# Designing an antibody Fv against a RidA family protein

The target is a RidA family protein from Streptosporangiaceae.

Target sequence: MPEGRISSGGPWEDRYGYARAVVAGPHVLVSGCTATVGGEVQHVGDAYRQTLTAFSIALDAVEKAGTTRADVVRTRMFVVNADDFDAVGKAHGEIFGDVRPACTSVQIAGLVDRRMLVEVEVEAYRAASGGGG

Starting heavy and light chains, each numbered sequentially: VH: EVQLQESGAELMKPGASVKISCKATGYTFSSNTIEWIKQRPGHSLEWIGEINLKEGEAYYNEKVKGKVTFTADASSNTAYMQLSSLTSEDSAVYYCARRYGSYLYWGQGTTLTVSS VL: DIELTQSPATLSVTPGDSVSLSCRASQSVFRFLHWYQQKSHESPRLLIKYASTRLSGIPSRFSGSGSGTDFTLSINSVETEDFGVYFCQQDLVNPETFGGGTKLDIK

The two are predicted to dock like this:
């Protein structure tokens, strides 16, 4: 794996040639995450819990990249069912309410597995001193 | 205000089947998962599984595969758990519980006793 | 399945003592670790969600910490109403699992 890449060990990373996260200068770019743990979609039917899980996976990568939740400047949520926007938003607010990143939430036609209700992306920006926390 | 009312205590013989109900009142479930939890005397809590009241989809702990069936009646806001082929190992208190945002609401528990 | 190991199994204290209860997960659950109190013949009561967030109405003497695999519930200045059994629970991965419990007894 090229330097500045973080793996979560998923089979799709090797198959389709992507990393969980990329460190590019001051930027930490986290690939889309769903509520998939150990290859299985969790919390089927529960967009709130799926959002919490997906962001937890994304934030684990942020931490492995040497940044923290407080360094997150951009979030995106791709929501399958419009009725789930409030649940997804509540989960985001619980995680990032004190951080206040730039946020996008949009409805999409679907995700690769019909049990996936939401996919999230996270971008962090590294402080020059690296002492955030 | 959400309340979960479970059906009353049950005394059953080995080999029988029983159906426990969990009725939700207070407000409309918009994102509605009911969880079922077992607690044998002197033991910890054991997650049995969950059912979405709106869609009727159920997820079971593999350890109870074939023992338990969840159903739901959205018009009455009631979830059901059926246990089949009862043995003494099924004697326990069975809780239903609901997640909503930052809360988990619990029923009062249904005591099931299976004795020969 | 993710196993949760609680220690100690029993903790005998005098009211006014401060205590710490441990929960260790067999693999990372991130912050998907919750703490419950159960008194005799009652349903469990959620105290702390997501490792450290105390629920409304729960006394400030209760606090939670940790992430990943090691978690702690702290009770500062135990009161007589705090005696009972405390369980940790993970809900990151199905099946959800509970620890074996820590019984908090009066000395």
């Amino acid at each position: 794996m090229p330097e500045g890449r973080i793996s979560s060990g998923g089979p799709w990373e090797d198959r389709y040639g992507y990393a969980r996260a990329v460190v590019a200068g001051p930027h930490v770019l986290v690939s889309g995450c769903t509520a998939t743990v150990g290859g299985e979609v969790q919390h089927v039917g529960d967009a709130y819990r799926q959002t919490l899980t997906a962001f937890s996976i994304a934030l684990d990568a942020v931490e492995k990249a040497g940044t923290t939740r407080a360094d997150v400047v951009r979030t995106r949520m791709f929501v399958v069912n419009a009725d789930d926007f409030d649940a997804v938003g509540k989960a985001h607010g619980e995680i990032f309410g004190d951080v206040r990143p730039a946020c996008t939430s949009v409805q999409i036609a679907g995700l690769v597995d019909r049990r996936m209700l939401v996919e999230v992306e996270v971008e962090a920006y590294r402080a020059a001193s690296g002492g955030g926390g | 205000e959400v309340q979960l009312q479970e059906s009353g205590a049950e005394l059953m013989k080995p080999g029988a089947s029983v159906k426990i109900s969990c009725k939700a009142t207070g407000y409309t479930f918009s994102s509605n998962t009911i969880e079922w939890i077992k607690q044998r005397p002197g033991h910890s809590l054991e997650w049995i599984g969950e059912i979405n009241l709106k869609e009727g989809e159920a997820y079971y702990n593999e350890k109870v595969k074939g023992k338990v069936t969840f159903t739901a009646d959205a018009s009455s806001n009631t979830a059901y758990m059926q246990l089949s082929s009862l043995t003494s190992e099924d004697s326990a208190v069975y809780y239903c519980a609901r997640r909503y945002g930052s809360y988990l609401y619990w029923g009062q528990g249904t005591t099931l006793t299976v004795s020969s | 399945d993710i196993e949760l190991t609680q220690s100690p199994a029993t903790l005998s204290v005098t009211p006014g003592d401060s205590v710490s209860l441990s929960c260790r997960a067999s693999q990372s659950v991130f912050r998907f670790l919750h703490w419950y109190q159960q008194k005799s013949h009652e349903s469990p009561r959620l105290l702390i969600k997501y490792a450290s967030t105390r629920l409304s109405g729960i006394p400030s003497r209760f606090s939670g910490s940790g992430s990943g695999t090691d978690f702690t519930l702290s009770i500062n200045s135990v009161e007589t109403e705090d005696f009972g059994v405390y369980f940790c629970q993970q809900d990151l991965v199905n099946p959800e699992t509970f620890g074996g419990g820590t019984k908090l007894d009066i000395k």

Every structure and binding change described here is predicted by a computational model, and none has been observed experimentally.

## Light Leu55 to Glu

True or false: replacing light Leu55 with Glu, in CDR-L2, costs the starting design some binding.

Prediction: true, binding is lost. Neither side chain keeps a steady contact with the target, so the contacts do not explain the decline. The starting design remains the current lead.

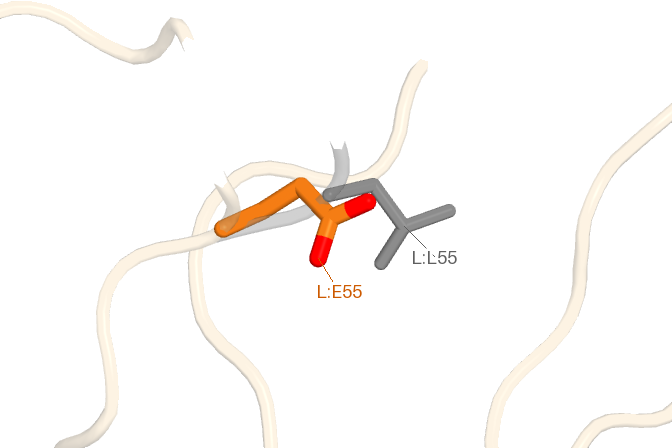
Light Leu55 to Glu, with no target residue near enough to draw; close-ups show old side chains in gray, new ones in orange and target residues in blue. Here and below, any dashes link polar atoms that lie close in one sampled model; the description keeps to bonds found in a majority of the models.

## Heavy Gly101 to Val

Suppose we change heavy Gly101 to Val, in CDR-H3. Is that an upgrade?

Prediction: no, a large downgrade. Gly only grazes target Tyr48, and Val does little more, brushing target Tyr48 and Glu94. A short, branched side chain may restrict the loop without reaching far enough to pack.

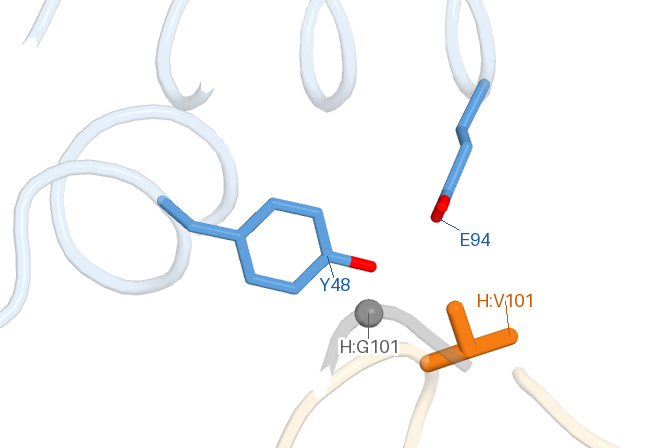
Heavy Gly101 to Val, with target Tyr48 and Glu94.

## Light Phe30 to Lys

Can you tell me whether light Phe30 to Lys, in CDR-L1, improves or spoils binding?

Prediction: it spoils it badly. Phe lies against Ser56, Ile57 and Asp60 on a target helix, whereas Lys keeps only a salt bridge with Asp60. One ion pair, competing with water, seems a poor trade for the broad face of a ring.

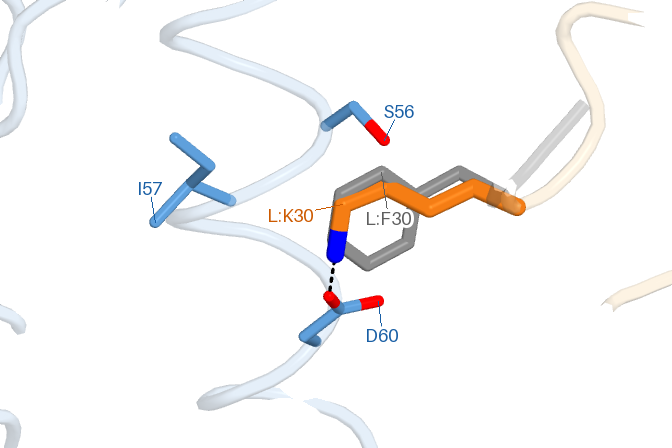
Light Phe30 to Lys, with target Ser56, Ile57 and Asp60.

## Light Tyr50 to Val and light Asp91 to Tyr

Does light Tyr50 to Val in CDR-L2, together with light Asp91 to Tyr in CDR-L3, make the binder stickier?

Prediction: no, far less sticky. Val50 gives up the old ring's packing on target Leu52. Where Asp91 only skimmed target His43 and Arg49, Tyr91 packs against Leu52 and makes a backbone hydrogen bond to His43. The binder shifts, however, and light Phe30 leaves target Ile57 and Asp60 for Leu59. The new bulk may displace it, though the two replacements cannot be judged separately.

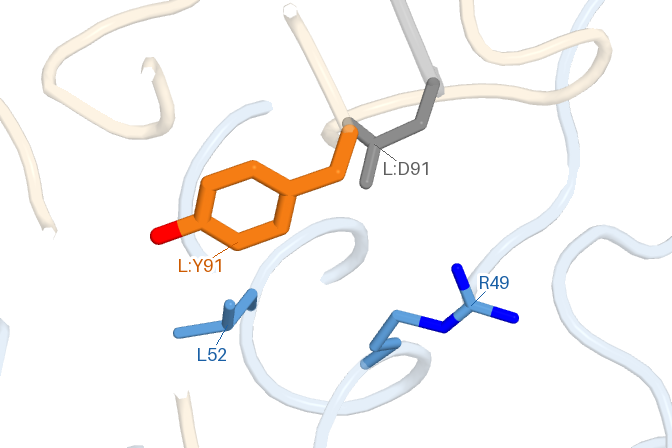
Light Asp91 to Tyr, with target Arg49 and Leu52.

## Light Asn94 to Tyr

True or false: light Asn94 to Tyr, in CDR-L3, weakens binding.

Prediction: false, binding improves. Asn makes a backbone hydrogen bond to Gln42 in a target loop. Tyr preserves it, packs against Gln42 and adds hydrogen bonds to the backbone of target His43 and Val44. A ring with a polar tip appears to suit this exposed backbone, outweighing a lost contact between light Phe32 and target Ser56. This variant becomes the current lead.

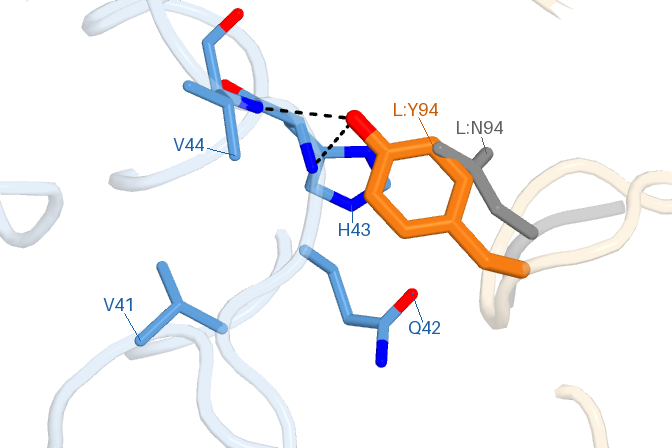
Light Asn94 to Tyr, with target Val41, Gln42, His43 and Val44.

## Light Val93 to Ser

Suppose we swap the neighboring light Val93 to Ser. Is binding better off?

Prediction: no, more of a wash. Both side chains rest against target Val37 and Gln42, and light Leu92 now meets Val37 too. The position apparently accepts a small residue of either polarity. The current lead keeps Val.

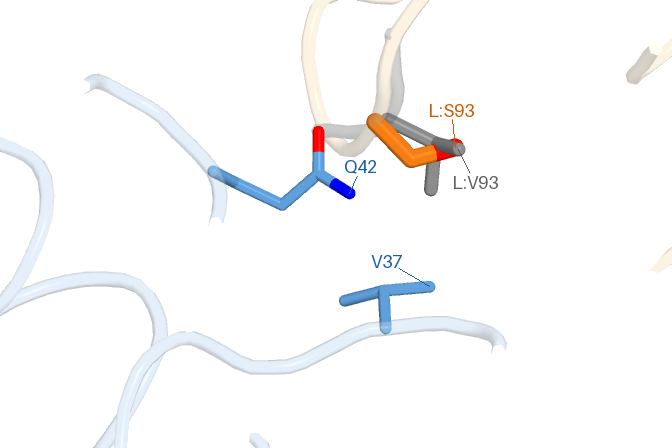
Light Val93 to Ser, with target Val37 and Gln42.

## Heavy Gly101 to Arg

Would you expect heavy Gly101 to Arg to help or harm binding?

Prediction: it helps. Where Gly scarcely reached target Tyr48, Arg packs against Tyr48 and Ala87 and forms a salt bridge with target Asp86, although it nears the like charge of target Lys90. Heavy Lys54 also gains a salt bridge with target Asp84. Length and flexibility probably let Arg reach a surface that Val could not. This variant is now the current lead.

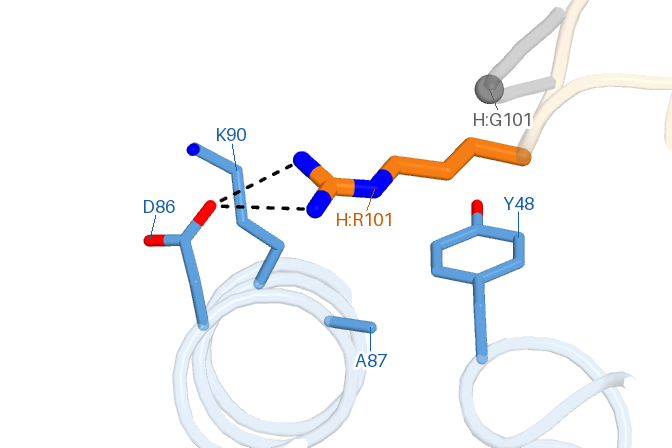
Heavy Gly101 to Arg, with target Tyr48, Asp86, Ala87 and Lys90.

## Heavy Lys54 to Ile and light Phe32 to Tyr

Is the binder stickier with heavy Lys54 to Ile in CDR-H2 and light Phe32 to Tyr in CDR-L1?

Prediction: no, much less sticky. In the current lead, Lys54 pairs with target Asp84, and Phe32 packs on target Leu52 and Thr53. Ile cannot form that salt bridge, but the model finds no reliable placement for this variant, so its contacts are unknown.

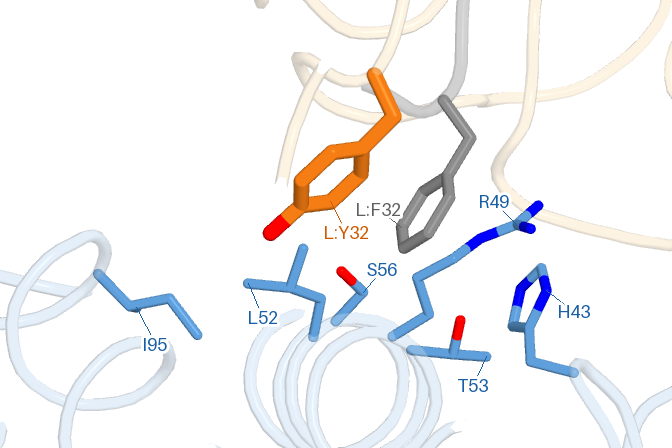
Light Phe32 to Tyr in the double variant, with target His43, Arg49, Leu52, Thr53, Ser56 and Ile95.

## Light Phe32 to Tyr

True or false: light Phe32 to Tyr, by itself, costs binding.

Prediction: true, and the loss is large. Tyr still packs on target Leu52 and adds hydrogen bonds to its backbone and to target Ser56. Yet the packing on target Thr53 disappears, and light Phe30 loses target Ile57. The hydroxyl may keep both rings from seating properly on the helix. Extra hydrogen bonds do not guarantee a better fit.

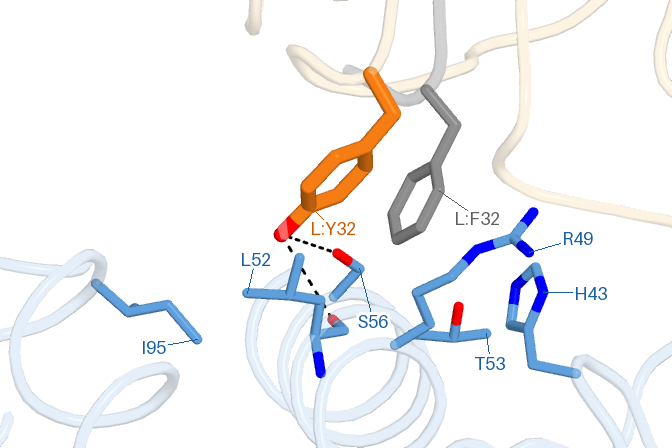
Light Phe32 to Tyr, with target His43, Arg49, Leu52, Thr53, Ser56 and Ile95.

## Heavy Arg99 to Phe

Suppose we replace heavy Arg99 with Phe, in CDR-H3. Is that a step up?

Prediction: no, a long step down. Arg99 packs against target Arg49 despite their like charges. Phe removes that repulsion and packs on both Arg49 and target Tyr48. New hydrogen bonds form nearby, but heavy Arg101 loses Tyr48, heavy Asn52 loses its packing on target Gly45, and heavy Lys54 loses its salt bridge. Arg99 may help position the surrounding loops.

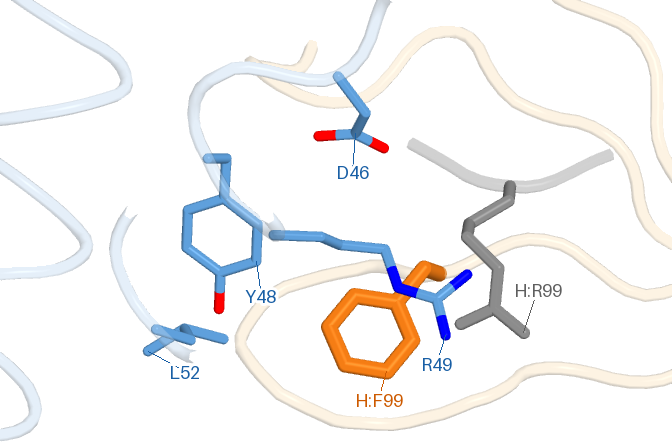
Heavy Arg99 to Phe, with target Asp46, Tyr48, Arg49 and Leu52.

## Heavy Arg101 to Tyr and heavy Tyr103 to Asp

Can you say whether heavy Arg101 to Tyr, with heavy Tyr103 to Asp, improves or spoils binding?

Prediction: the pair improves it. Tyr101 gives up the salt bridge to target Asp86 but retains target Tyr48 and Ala87, and packs against target Lys90 without a competing charge. Position 103, also in CDR-H3, has no steady target contact before or after. The gain comes even though heavy Glu50 loses its salt bridge to target Arg49 and heavy Asn52 leaves target Gly45. The ring is a plausible cause, but neither replacement is tested alone. Both enter the current lead.

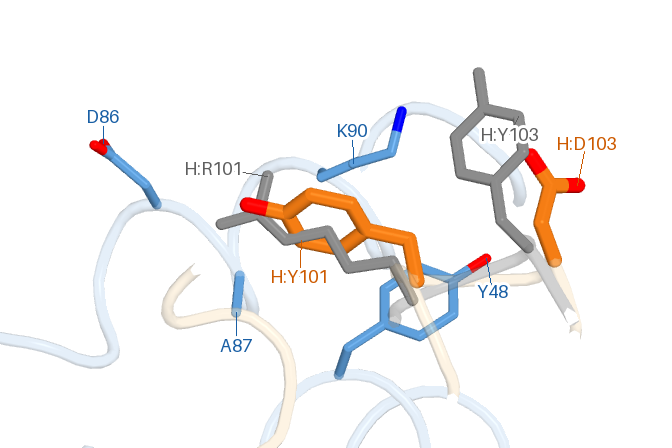
Heavy Arg101 to Tyr and heavy Tyr103 to Asp, with target Tyr48, Asp86, Ala87 and Lys90.

## Heavy Arg99 to Leu and heavy Tyr101 to His

Do heavy Arg99 to Leu and heavy Tyr101 to His make a stickier binder?

Prediction: no, a far less sticky one. Leu99 packs on target Tyr48 instead of Arg49. His101 merely brushes target Lys90, abandoning the broad patch that Tyr covered. Light Asp91 also loses its backbone hydrogen bond to target Arg49. Either replacement could be responsible.

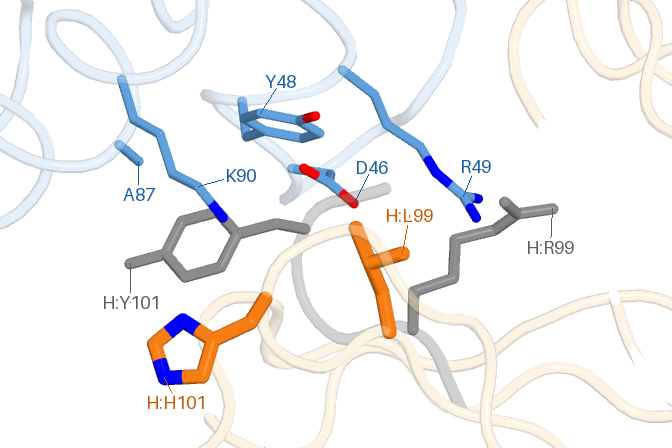
Heavy Arg99 to Leu and heavy Tyr101 to His, with target Asp46, Tyr48, Arg49, Ala87 and Lys90.

## Light Phe30 to Tyr and light Leu92 to Phe

True or false: light Phe30 to Tyr, combined with light Leu92 to Phe in CDR-L3, sacrifices binding.

Prediction: true, binding drops. Tyr30 holds target Asp60 but loses Ser56 and Ile57. Phe92 keeps Leu's contact with target Thr53 and adds Val37, while light Asp91 loses its backbone hydrogen bond to target Arg49. Two larger side chains may be more than this stretch of helix accommodates.

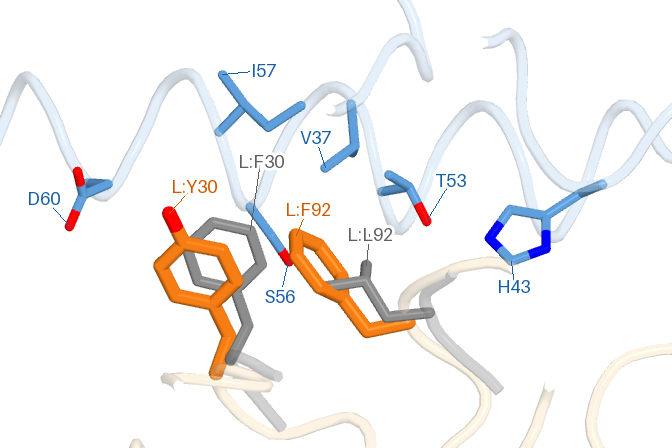
Light Leu92 to Phe and light Phe30 to Tyr, with target Val37, His43, Thr53, Ser56, Ile57 and Asp60.

## Light Phe32 to Val and light Val93 to His

Suppose we change light Phe32 to Val and light Val93 to His. Is that an upgrade?

Prediction: no, a steep downgrade. Val32 loses target Leu52 and Thr53, and His93 keeps target Val37 but not Gln42. Light Phe30 slides from its usual patch to target Leu59 and Arg69. Removing the ring at 32 probably unsettles CDR-L1, though His93 may contribute.

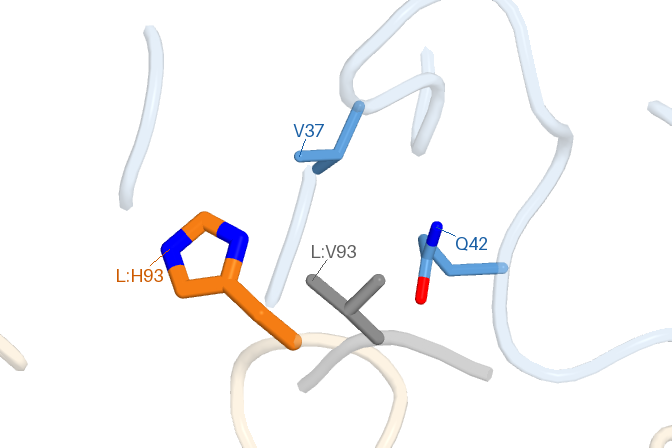
Light Val93 to His, with target Val37 and Gln42.

## Light Phe30 to Tyr and light Tyr50 to Leu

Would you say light Phe30 to Tyr, paired with light Tyr50 to Leu, strengthens or weakens binding?

Prediction: it seems to do neither. Here Tyr30 retains all of Phe's partners, target Ser56, Ile57 and Asp60. Leu50 only grazes target Leu52, where Tyr packed, and heavy Ser102 gains a hydrogen bond to target Tyr48. Both replacements seem tolerated in this pairing, but the current lead is unchanged.

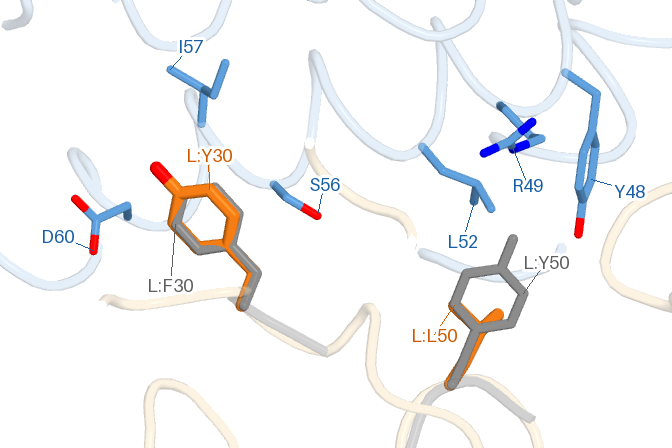
Light Phe30 to Tyr and light Tyr50 to Leu, with target Tyr48, Arg49, Leu52, Ser56, Ile57 and Asp60.

## Heavy Ser102 to Leu

Does heavy Ser102 to Leu, in CDR-H3, make the binder stickier?

Prediction: no, about equally sticky. Ser packs on target Tyr48, and Leu extends that to target Leu52. Meanwhile light Tyr50 loses Leu52 and heavy Tyr101 loses target Ala87, so gains and losses appear to cancel. Ser stays.

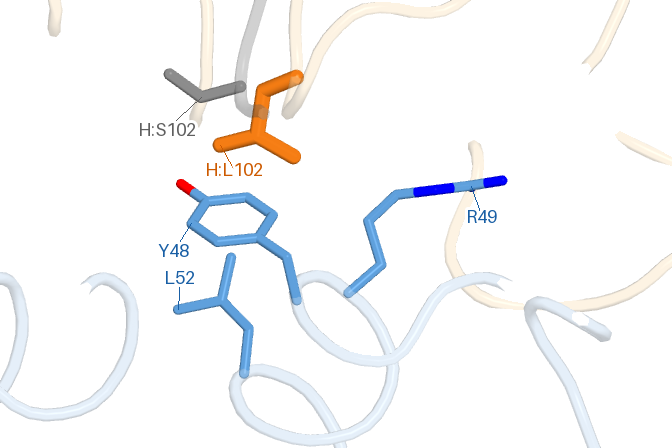
Heavy Ser102 to Leu, with target Tyr48, Arg49 and Leu52.

## Heavy Ser102 to Val and light Phe32 to Gln

True or false: heavy Ser102 to Val, together with light Phe32 to Gln, costs binding.

Prediction: true, a great deal is lost. Val102 packs on target Glu94 instead of Tyr48, and heavy Tyr101 loses Tyr48 too. Gln32 keeps target Leu52 but trades packing on Thr53 for hydrogen bonds to Thr53 and Ser56, while light Phe30 loses target Ile57. This resembles the Tyr32 variant, although Val102 may share the blame.

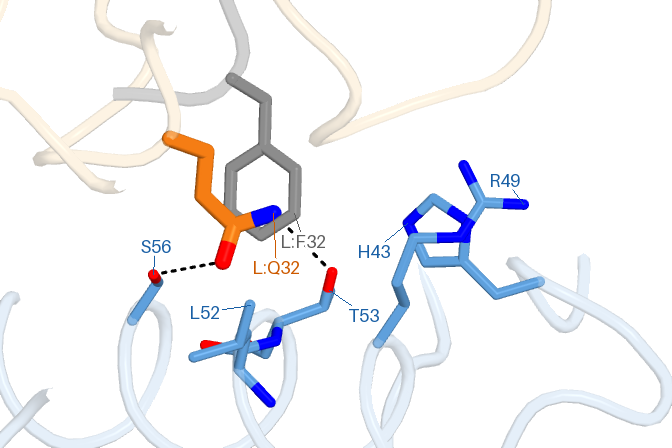
Light Phe32 to Gln, with target His43, Arg49, Leu52, Thr53 and Ser56.

## What the target wants from a binder

The best design carries light Asn94 to Tyr, heavy Gly101 to Tyr and heavy Tyr103 to Asp. Its modelled interface is confident, and it is predicted to bind far better than the starting design.

Final sequences: VH: EVQLQESGAELMKPGASVKISCKATGYTFSSNTIEWIKQRPGHSLEWIGEINLKEGEAYYNEKVKGKVTFTADASSNTAYMQLSSLTSEDSAVYYCARRYYSDLYWGQGTTLTVSS VL: DIELTQSPATLSVTPGDSVSLSCRASQSVFRFLHWYQQKSHESPRLLIKYASTRLSGIPSRFSGSGSGTDFTLSINSVETEDFGVYFCQQDLVYPETFGGGTKLDIK

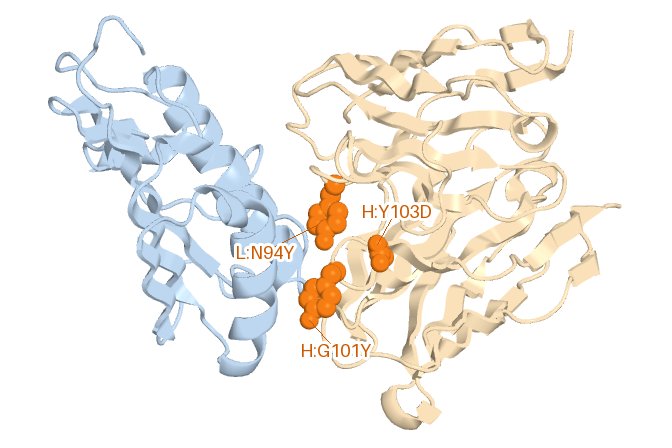
The final complex, with the target in pale blue, the binder in pale orange and side chains that differ from the start as orange spheres.

The predictions favor aromatic packing along the target helix from Leu52 to Asp60. Light 30 suits Phe, with Tyr tolerated in one pairing, while every variant that replaces light Phe32 fares much worse. On the target loop from Gln42 to Val44, they favor Tyr at light 94, which both packs and hydrogen bonds. Near target Tyr48, Ala87 and Lys90, heavy 101 benefits from a large side chain with reach, either Arg or, alongside heavy Asp103, Tyr.

Around target Arg49, the favored design keeps heavy Arg99, with light Asp91 and Glu96 supplying salt bridges. Heavy Glu57 adds another to target Arg114, although neither Glu is varied here. There is some latitude for Ser at light 93 and Leu at heavy 102.

The predictions argue against Lys at light 30, Glu at light 55, Val at heavy 101 and hydrophobic replacements of heavy Arg99. Above all, they discourage gaining a hydrogen bond or salt bridge at the expense of the light chain's packing on the target helix.